The target is the GxxExxY protein from Saccharolobus shibatae.

Target sequence: MNKIFQSPTYEKFLRSEFFRVLAKNGYAVESEYPINYGNISLRADLVVLEEQSTPHLVLEFKSQYDPSAITQVRTYKQLLNPHFYGVVYGKQNYVKVELFDRYNNMISSNYIKMGNPYLNDDEVIRAIGSQILP

Starting minibinder sequence: SQEEKLRRLIIRDFLDMLRTELGFGPSQIRRARRRLERMTIPQLRKGFYVTLQYVKALRAAQAAAQ

Predicted complex (target, then binder):
Amino acid sequence: MNKIFQSPTYEKFLRSEFFRVLAKNGYAVESEYPINYGNISLRADLVVLEEQSTPHLVLEFKSQYDPSAITQVRTYKQLLNPHFYGVVYGKQNYVKVELFDRYNNMISSNYIKMGNPYLNDDEVIRAIGSQILP
Amino acid sequence: SQEEKLRRLIIRDFLDMLRTELGFGPSQIRRARRRLERMTIPQLRKGFYVTLQYVKALRAAQAAAQ
């Protein structure tokens, strides 16, 4: 019974929390990163940049498990060519972070326990991993 | 600045929640925007989270009534 957490607003809350933690830790991060290729106009949820111009990590946020999420973020991966990509799933009491390399191999699947009331900053960094962040 | 970007994101998303989840009309949104634009980032984070929990509780109560 996860319909309560199927809110687009919960996705947006998680995205702003990841943005905050990453920015606070000195990473160049953008939300709703524009992708324009021919007549295609898309926006990636969150992109961590190397030297502010080169995509390094692309994240898509979902309020629950959604099989289409991986297809969506792989489209962004093909267009932005980041070193890594992933999906952040918001569950009722925890957040799941799944990360992949450029060859679509899953390199990690980590959980963040929801703190009361907010995400724990150190847990966000740990769930992504220092080896993934630029 | 990334702090300015963060503030704008939270405010926009907060107002979207008020409109789509709580049914705020245009005048209510204008008033809420003025209030939110005076808040610090910690106040915005707290307000957003608390309101999101209220929306969650409201949706749970609605589901139980059906």

Every structure and effect described here rests on a computed assessment of the interface, not on measurement.

## Positions 9, 13 and 21

Swapping binder Leu9 to Met, Asp13 to Glu and Glu21 to Ile is predicted to give a much looser binder than the starting design, our first reference. In the reference, Leu9 rests against target Phe19 and Ser31, while Asp13 lies against target Lys12 and forms a salt bridge with target Arg15. The mutant cannot be placed reliably on the target, and no single swap can be blamed. The reference stays.

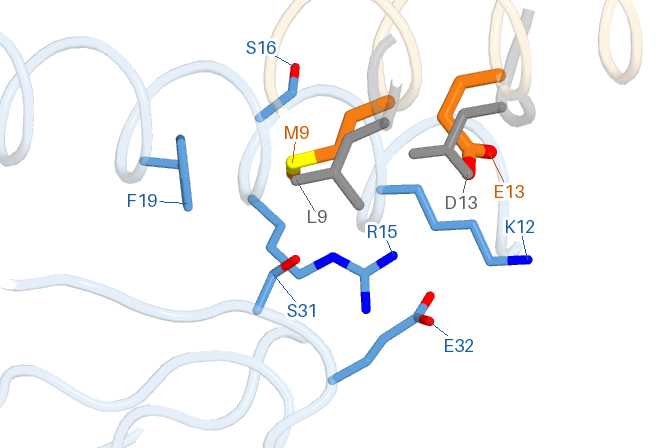
Asp13 to Glu and Leu9 to Met, with old side chains in gray, new ones in orange, and target residues, including Lys12, Arg15, Phe19 and Ser31, in blue. Each close-up shows one of several predicted models, with close polar atoms joined by dashes; the discussion ignores those that don't recur across predictions.

## Position 10

The Ile10 to Val mutant and the reference are predicted to bind about equally well. Either side chain only grazes target Ser16, so the missing methyl group probably has little to do. Binder Lys5 loses its contact with target Phe19 at no evident cost. Ile10 stays.

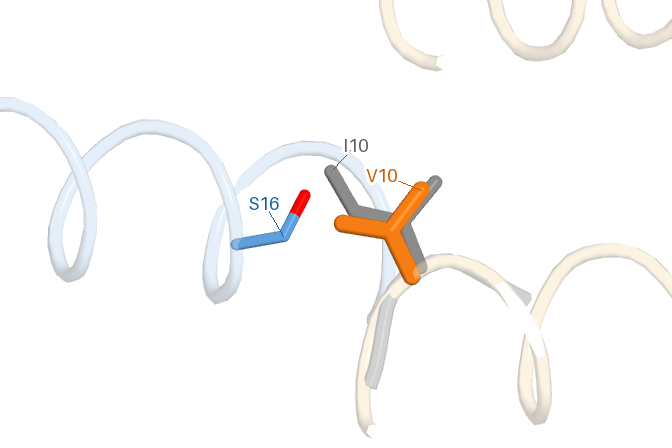
Ile10 to Val beside target Ser16.

## Positions 12, 42 and 60

This mutant carries Arg12 to Lys, Pro42 to Asp and Ala60 to Gln, and is modelled as a stronger binder than the reference. Binder Lys12 keeps the salt bridge to target Glu32 without sitting close to the like charge of target Arg15, and binder Leu9 gains contact with target Ser16. Neither Asp42 nor Gln60 touches the target consistently. Reduced repulsion is a possible explanation, but this mutant alone cannot establish it. All three swaps enter the reference.

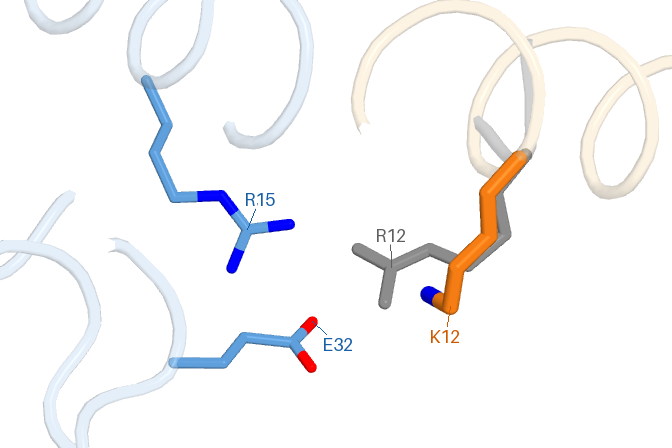
Arg12 to Lys near target Arg15 and Glu32.

## Position 12

Relative to the new reference, returning binder Lys12 to Arg seems to leave predicted complex formation unaffected. Arginine keeps the bridge to target Glu32 and again approaches target Arg15. That repulsion therefore appears to cost little, and the contacts leave the previous gain unexplained. The reference keeps lysine.

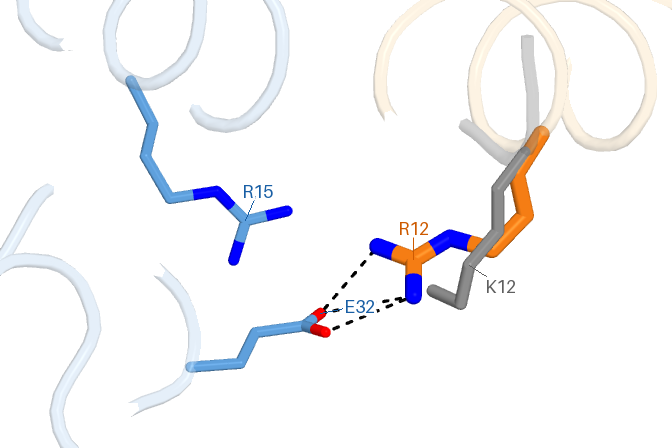
Binder Lys12 to Arg near target Arg15 and Glu32.

## Positions 48, 52 and 56

Together, Phe48 to Val, Leu52 to Tyr and Lys56 to His greatly weaken predicted binding. In the reference, Phe48 and Leu52 on the binder's third helix cover target Thr9 and Phe13, with Leu52 also reaching target Tyr10. Valine may underfill this patch and tyrosine may crowd it, but there is no dependable model of the mutant complex to check against. The swaps are dropped.

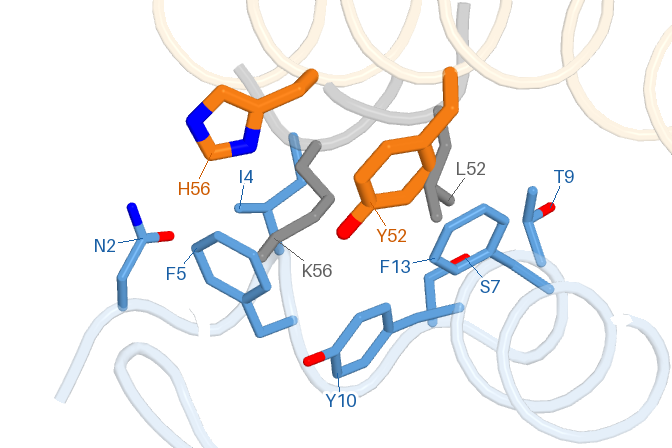
Leu52 to Tyr and Lys56 to His, with target Ile4, Phe5, Thr9, Tyr10 and Phe13.

## Positions 13, 46 and 66

The binding prediction for Asp13 to Glu, Lys46 to Glu and Gln66 to Ala is a large loss, with no well-defined complex. In the reference, Lys46 only skims target Tyr118 and Gln66 has no lasting contact, whereas Asp13 pairs with target Arg15. Both mutants containing Glu13 fare badly, hinting that the longer acid fits poorly, though the charge reversal at 46 could also matter. The reference stays.

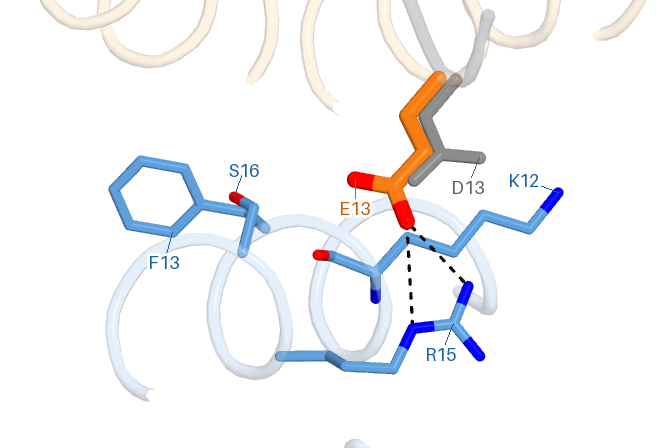
Asp13 to Glu among target Lys12, Phe13, Arg15 and Ser16.

## Positions 2 and 13

Gln2 to Phe with Asp13 to Tyr is expected to make a far looser binder, whose placement is uncertain. In the reference, Gln2 sits against target Ala23 and hydrogen bonds to the backbone of target Tyr27. A phenylalanine side chain cannot make that bond, and tyrosine lacks the charge to pair with target Arg15, so either swap could be responsible. Neither is kept.

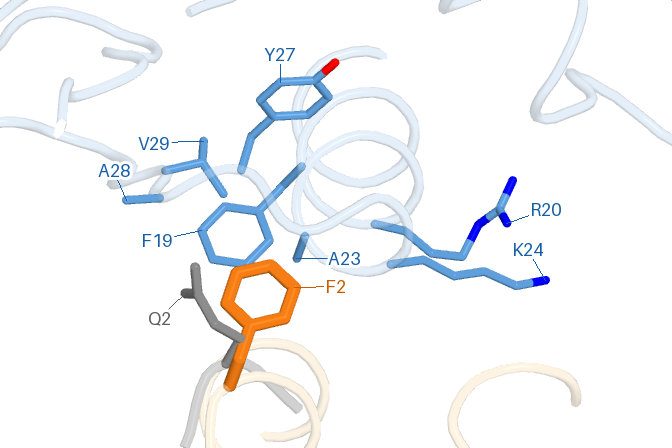
Gln2 to Phe, laid onto the reference's pose, near target Phe19, Ala23, Tyr27 and Val29.

## Position 45

The Arg45 to Lys mutant is predicted to bind much more weakly than the reference. Binder Arg45 forms a salt bridge with target Glu17 and lies against target Tyr118 and Arg20, despite the latter's like charge. Lysine keeps the charge yet yields no convincing complex, suggesting that the site depends on the flat guanidinium group and its several hydrogen bond donors. Arg45 stays.

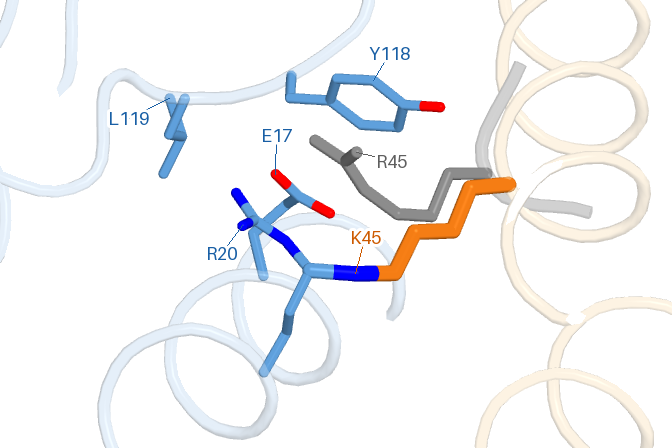
Arg45 to Lys with target Glu17, Arg20, Tyr118 and Leu119.

## Position 49

Built from the reference, the Tyr49 to Trp mutant is computed to be the stronger binder. Tyrosine contacts target Phe13 and Tyr118 in the reference, and tryptophan keeps both while also reaching target Met114 and Pro117. The larger indole ring probably fills more of the hydrophobic space between the target's helix and loop. Trp49 joins the reference.

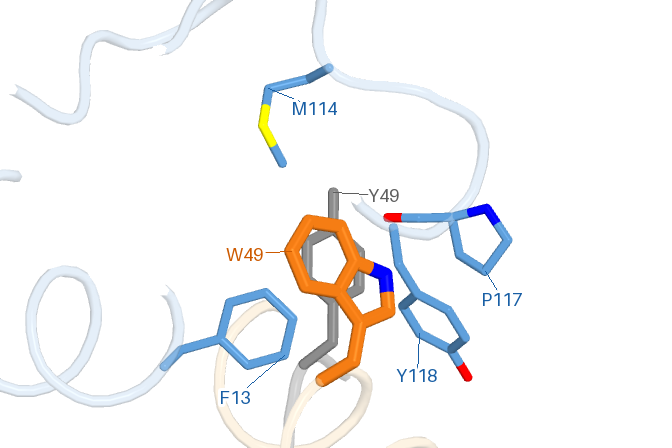
Tyr49 to Trp among target Phe13, Met114, Pro117 and Tyr118.

## Positions 48 and 56

In the prediction, Phe48 to Glu with Lys56 to Arg seems to strongly disfavor complex formation, leaving no trustworthy bound arrangement. Binder Lys56 only brushes target Phe5, so the likelier cause is putting a carboxylate where the phenyl ring covers target Thr9 and Phe13. Burying an unpaired charge is generally costly. Both swaps are discarded.

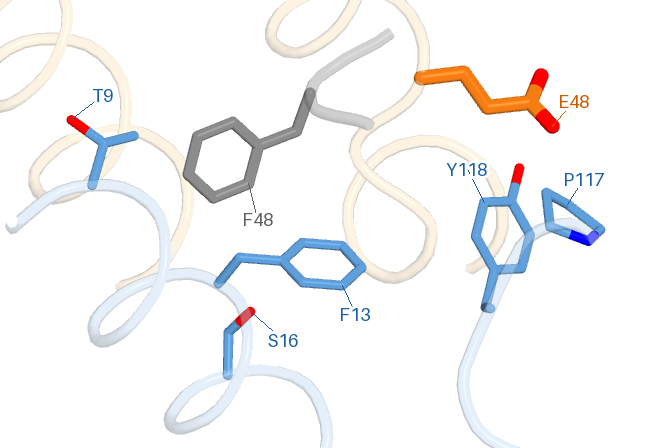
Phe48 to Glu, laid onto the reference's pose, near target Thr9 and Phe13.

## Positions 21 and 49

Glu21 to Asp with Trp49 to Phe weakens modelled binding. Asp21 gains a hydrogen bond to target Thr9, which glutamate hardly contacts. Phe49 still meets target Phe13 and Pro117 but gives up Met114 and Tyr118. The smaller ring's lost coverage probably outweighs the new bond, and the reference keeps Glu21 and Trp49.

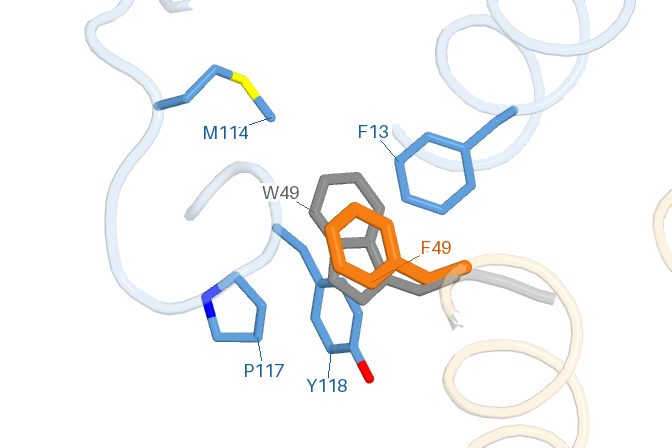
Trp49 to Phe among target Phe13, Met114, Pro117 and Tyr118.

## Positions 9, 10 and 48

For Leu9 to Met, Ile10 to Ala and Phe48 to Trp, the computed binding call is a large loss. Tryptophan may be too bulky for Phe48's place against target Thr9 and Phe13. Alternatively, the other swaps may disturb the first helix, where Leu9 meets target Ser16 and Ser31. The mutant's fit is too uncertain to tell, and the reference stays.

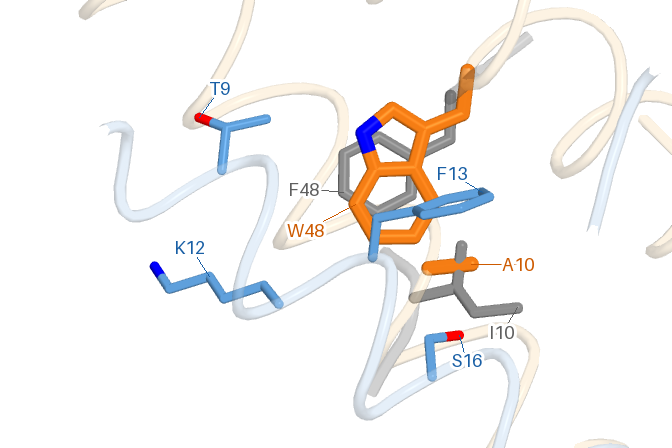
Phe48 to Trp and Ile10 to Ala, with target Thr9, Lys12, Phe13 and Ser16.

## Positions 12 and 56

Swapping binder Lys12 to Arg and Lys56 to Phe is predicted to make a tighter binder. Position 12 keeps the same partners, but Phe56 settles against target Ile4, Phe5 and Tyr10, a hydrophobic patch that lysine scarcely engages. Binder Arg59 now contacts target Ile4 and hydrogen bonds to its backbone, and binder Gln2 bonds to the backbone of target Val29. Since Lys12 to Arg alone makes little difference in an earlier reference, Phe56 is the likely source of the gain. Both swaps are carried forward.

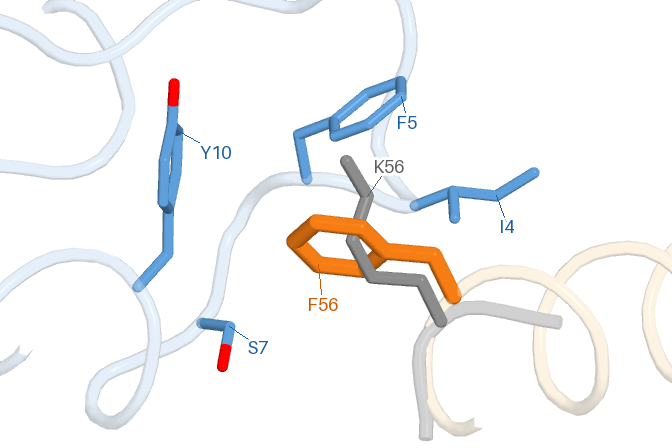
Lys56 to Phe with target Ile4, Phe5, Ser7 and Tyr10.

## Positions 59 and 60

With Arg59 to Lys and Gln60 to Ala, the mutant is expected to bind about as well as the reference. It loses Arg59's hydrogen bonds to the backbone of target Ile4 and Gln6, along with both residues' packing against Ile4. These contacts may be exposed enough for water to replace them cheaply. The reference is unchanged.

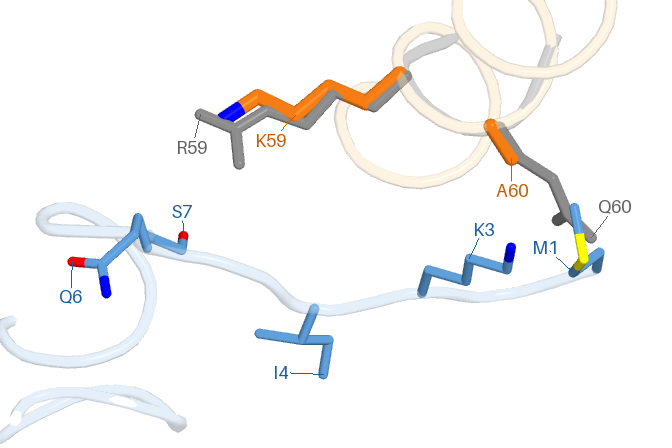
Arg59 to Lys and Gln60 to Ala near target Lys3, Ile4 and Gln6.

## Positions 43, 59 and 64

The mutant combining Gln43 to Glu, Arg59 to Lys and Ala64 to Leu is modelled as neither stronger nor weaker than the reference. Positions 43 and 64 have no persistent target contact before or after. Lys59 trades arginine's backbone bonds for contact with target Phe5, while binder Lys46 gains target Tyr118 and Gln60 loses target Ile4. These shifts may be minor or may cancel. No swap is kept.

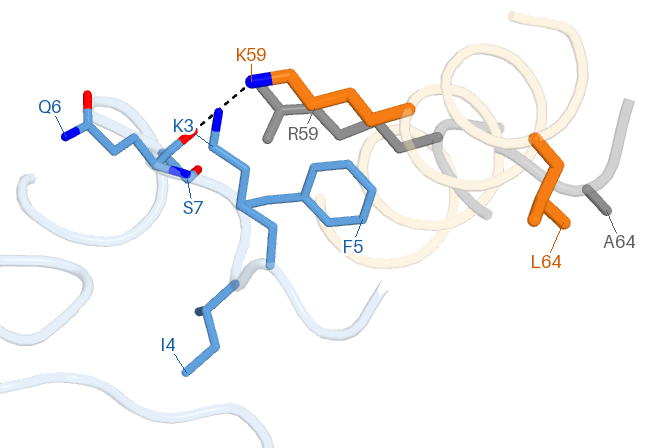
Arg59 to Lys and Ala64 to Leu, with target Ile4, Phe5 and Gln6.

## Position 59

On its own, Arg59 to Lys seems to have little effect on computed complex formation. Lysine again leans on target Phe5, and binder Phe56 and Gln60 lose contact with target Ile4. Unlike at position 45, the guanidinium group appears dispensable here. The reference retains Arg59.

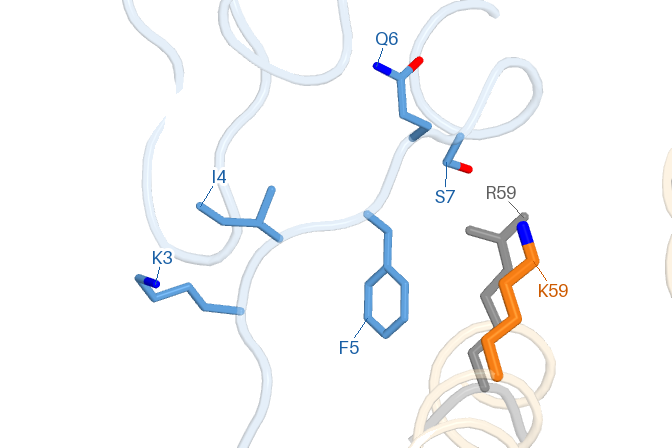
Arg59 to Lys near target Ile4, Phe5 and Gln6.

## Position 60

Gln60 to Ala leaves predicted binding essentially unchanged. Glutamine rests on target Ile4, which alanine only just reaches, so this contact appears to add little. Gln60 stays.

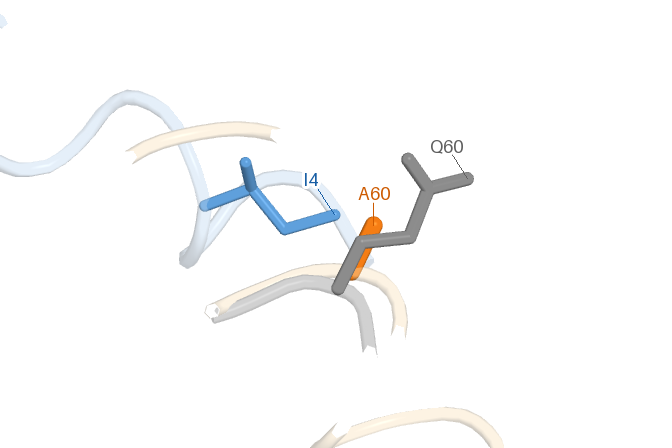
Gln60 to Ala beside target Ile4.

## Positions 10 and 52

The binding prediction for Ile10 to Glu with Leu52 to Val is a large loss, and no reliable complex emerges. Valine may be too short to span target Thr9, Tyr10 and Phe13 as leucine does, and it is less suited to helices. Ile10 has little target contact, but a charge there could unsettle the binder's own fold. The two effects cannot be separated, and neither swap is kept.

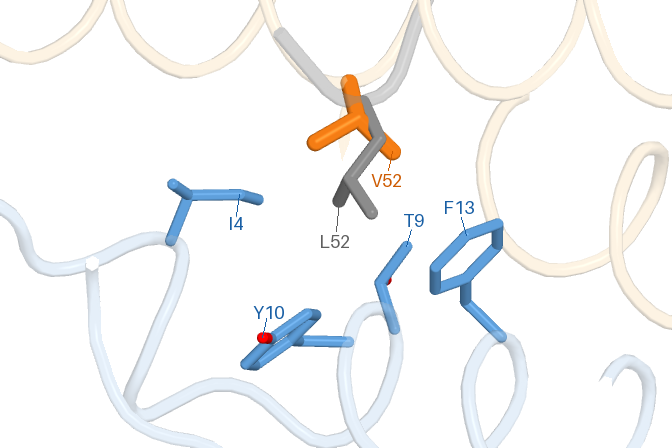
Leu52 to Val with target Ile4, Thr9, Tyr10 and Phe13.

## The resulting design

The best design overall is the reference established by Lys12 to Arg and Lys56 to Phe, and it is predicted to bind far better than the start. Its net swaps are Pro42 to Asp, Tyr49 to Trp, Lys56 to Phe and Ala60 to Gln.

Final sequence: SQEEKLRRLIIRDFLDMLRTELGFGPSQIRRARRRLERMTIDQLRKGFWVTLQYVFALRQAQAAAQ

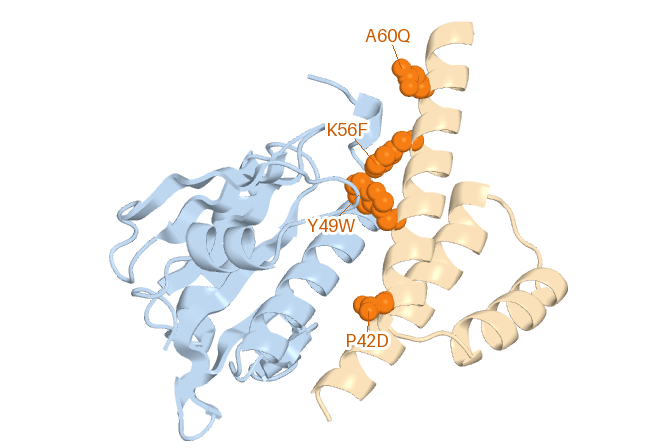
The whole final complex, with the target in pale blue, the binder in pale orange and side chains that differ from the start as orange spheres.

## What the target wants

The predictions favor a hydrophobic face on the binder's third helix: Phe48 and Leu52 over target Thr9 and Phe13, a large aromatic at 49 reaching target Met114, Pro117 and Tyr118, and phenylalanine at 56 against target Ile4, Phe5 and Tyr10. Beside this face, they strongly prefer arginine to lysine at 45, opposite target Glu17.

On the first helix, the favored design sets Leu6 against target Phe19 and bonds Gln2 to the target backbone. Binder Lys5, Arg12, Asp13 and Asp16 pair with target Glu30, Glu32, Arg15 and Lys12, respectively, although positions 5, 6 and 16 are never varied. Arginine and lysine serve about equally at binder positions 12 and 59, as do glutamine and alanine at 60.

The predictions argue against lysine at 45 and a smaller ring at 49. They also advise caution in replacing Asp13, Phe48 or Leu52: every mutant that does so fares far worse, though each carries other swaps too.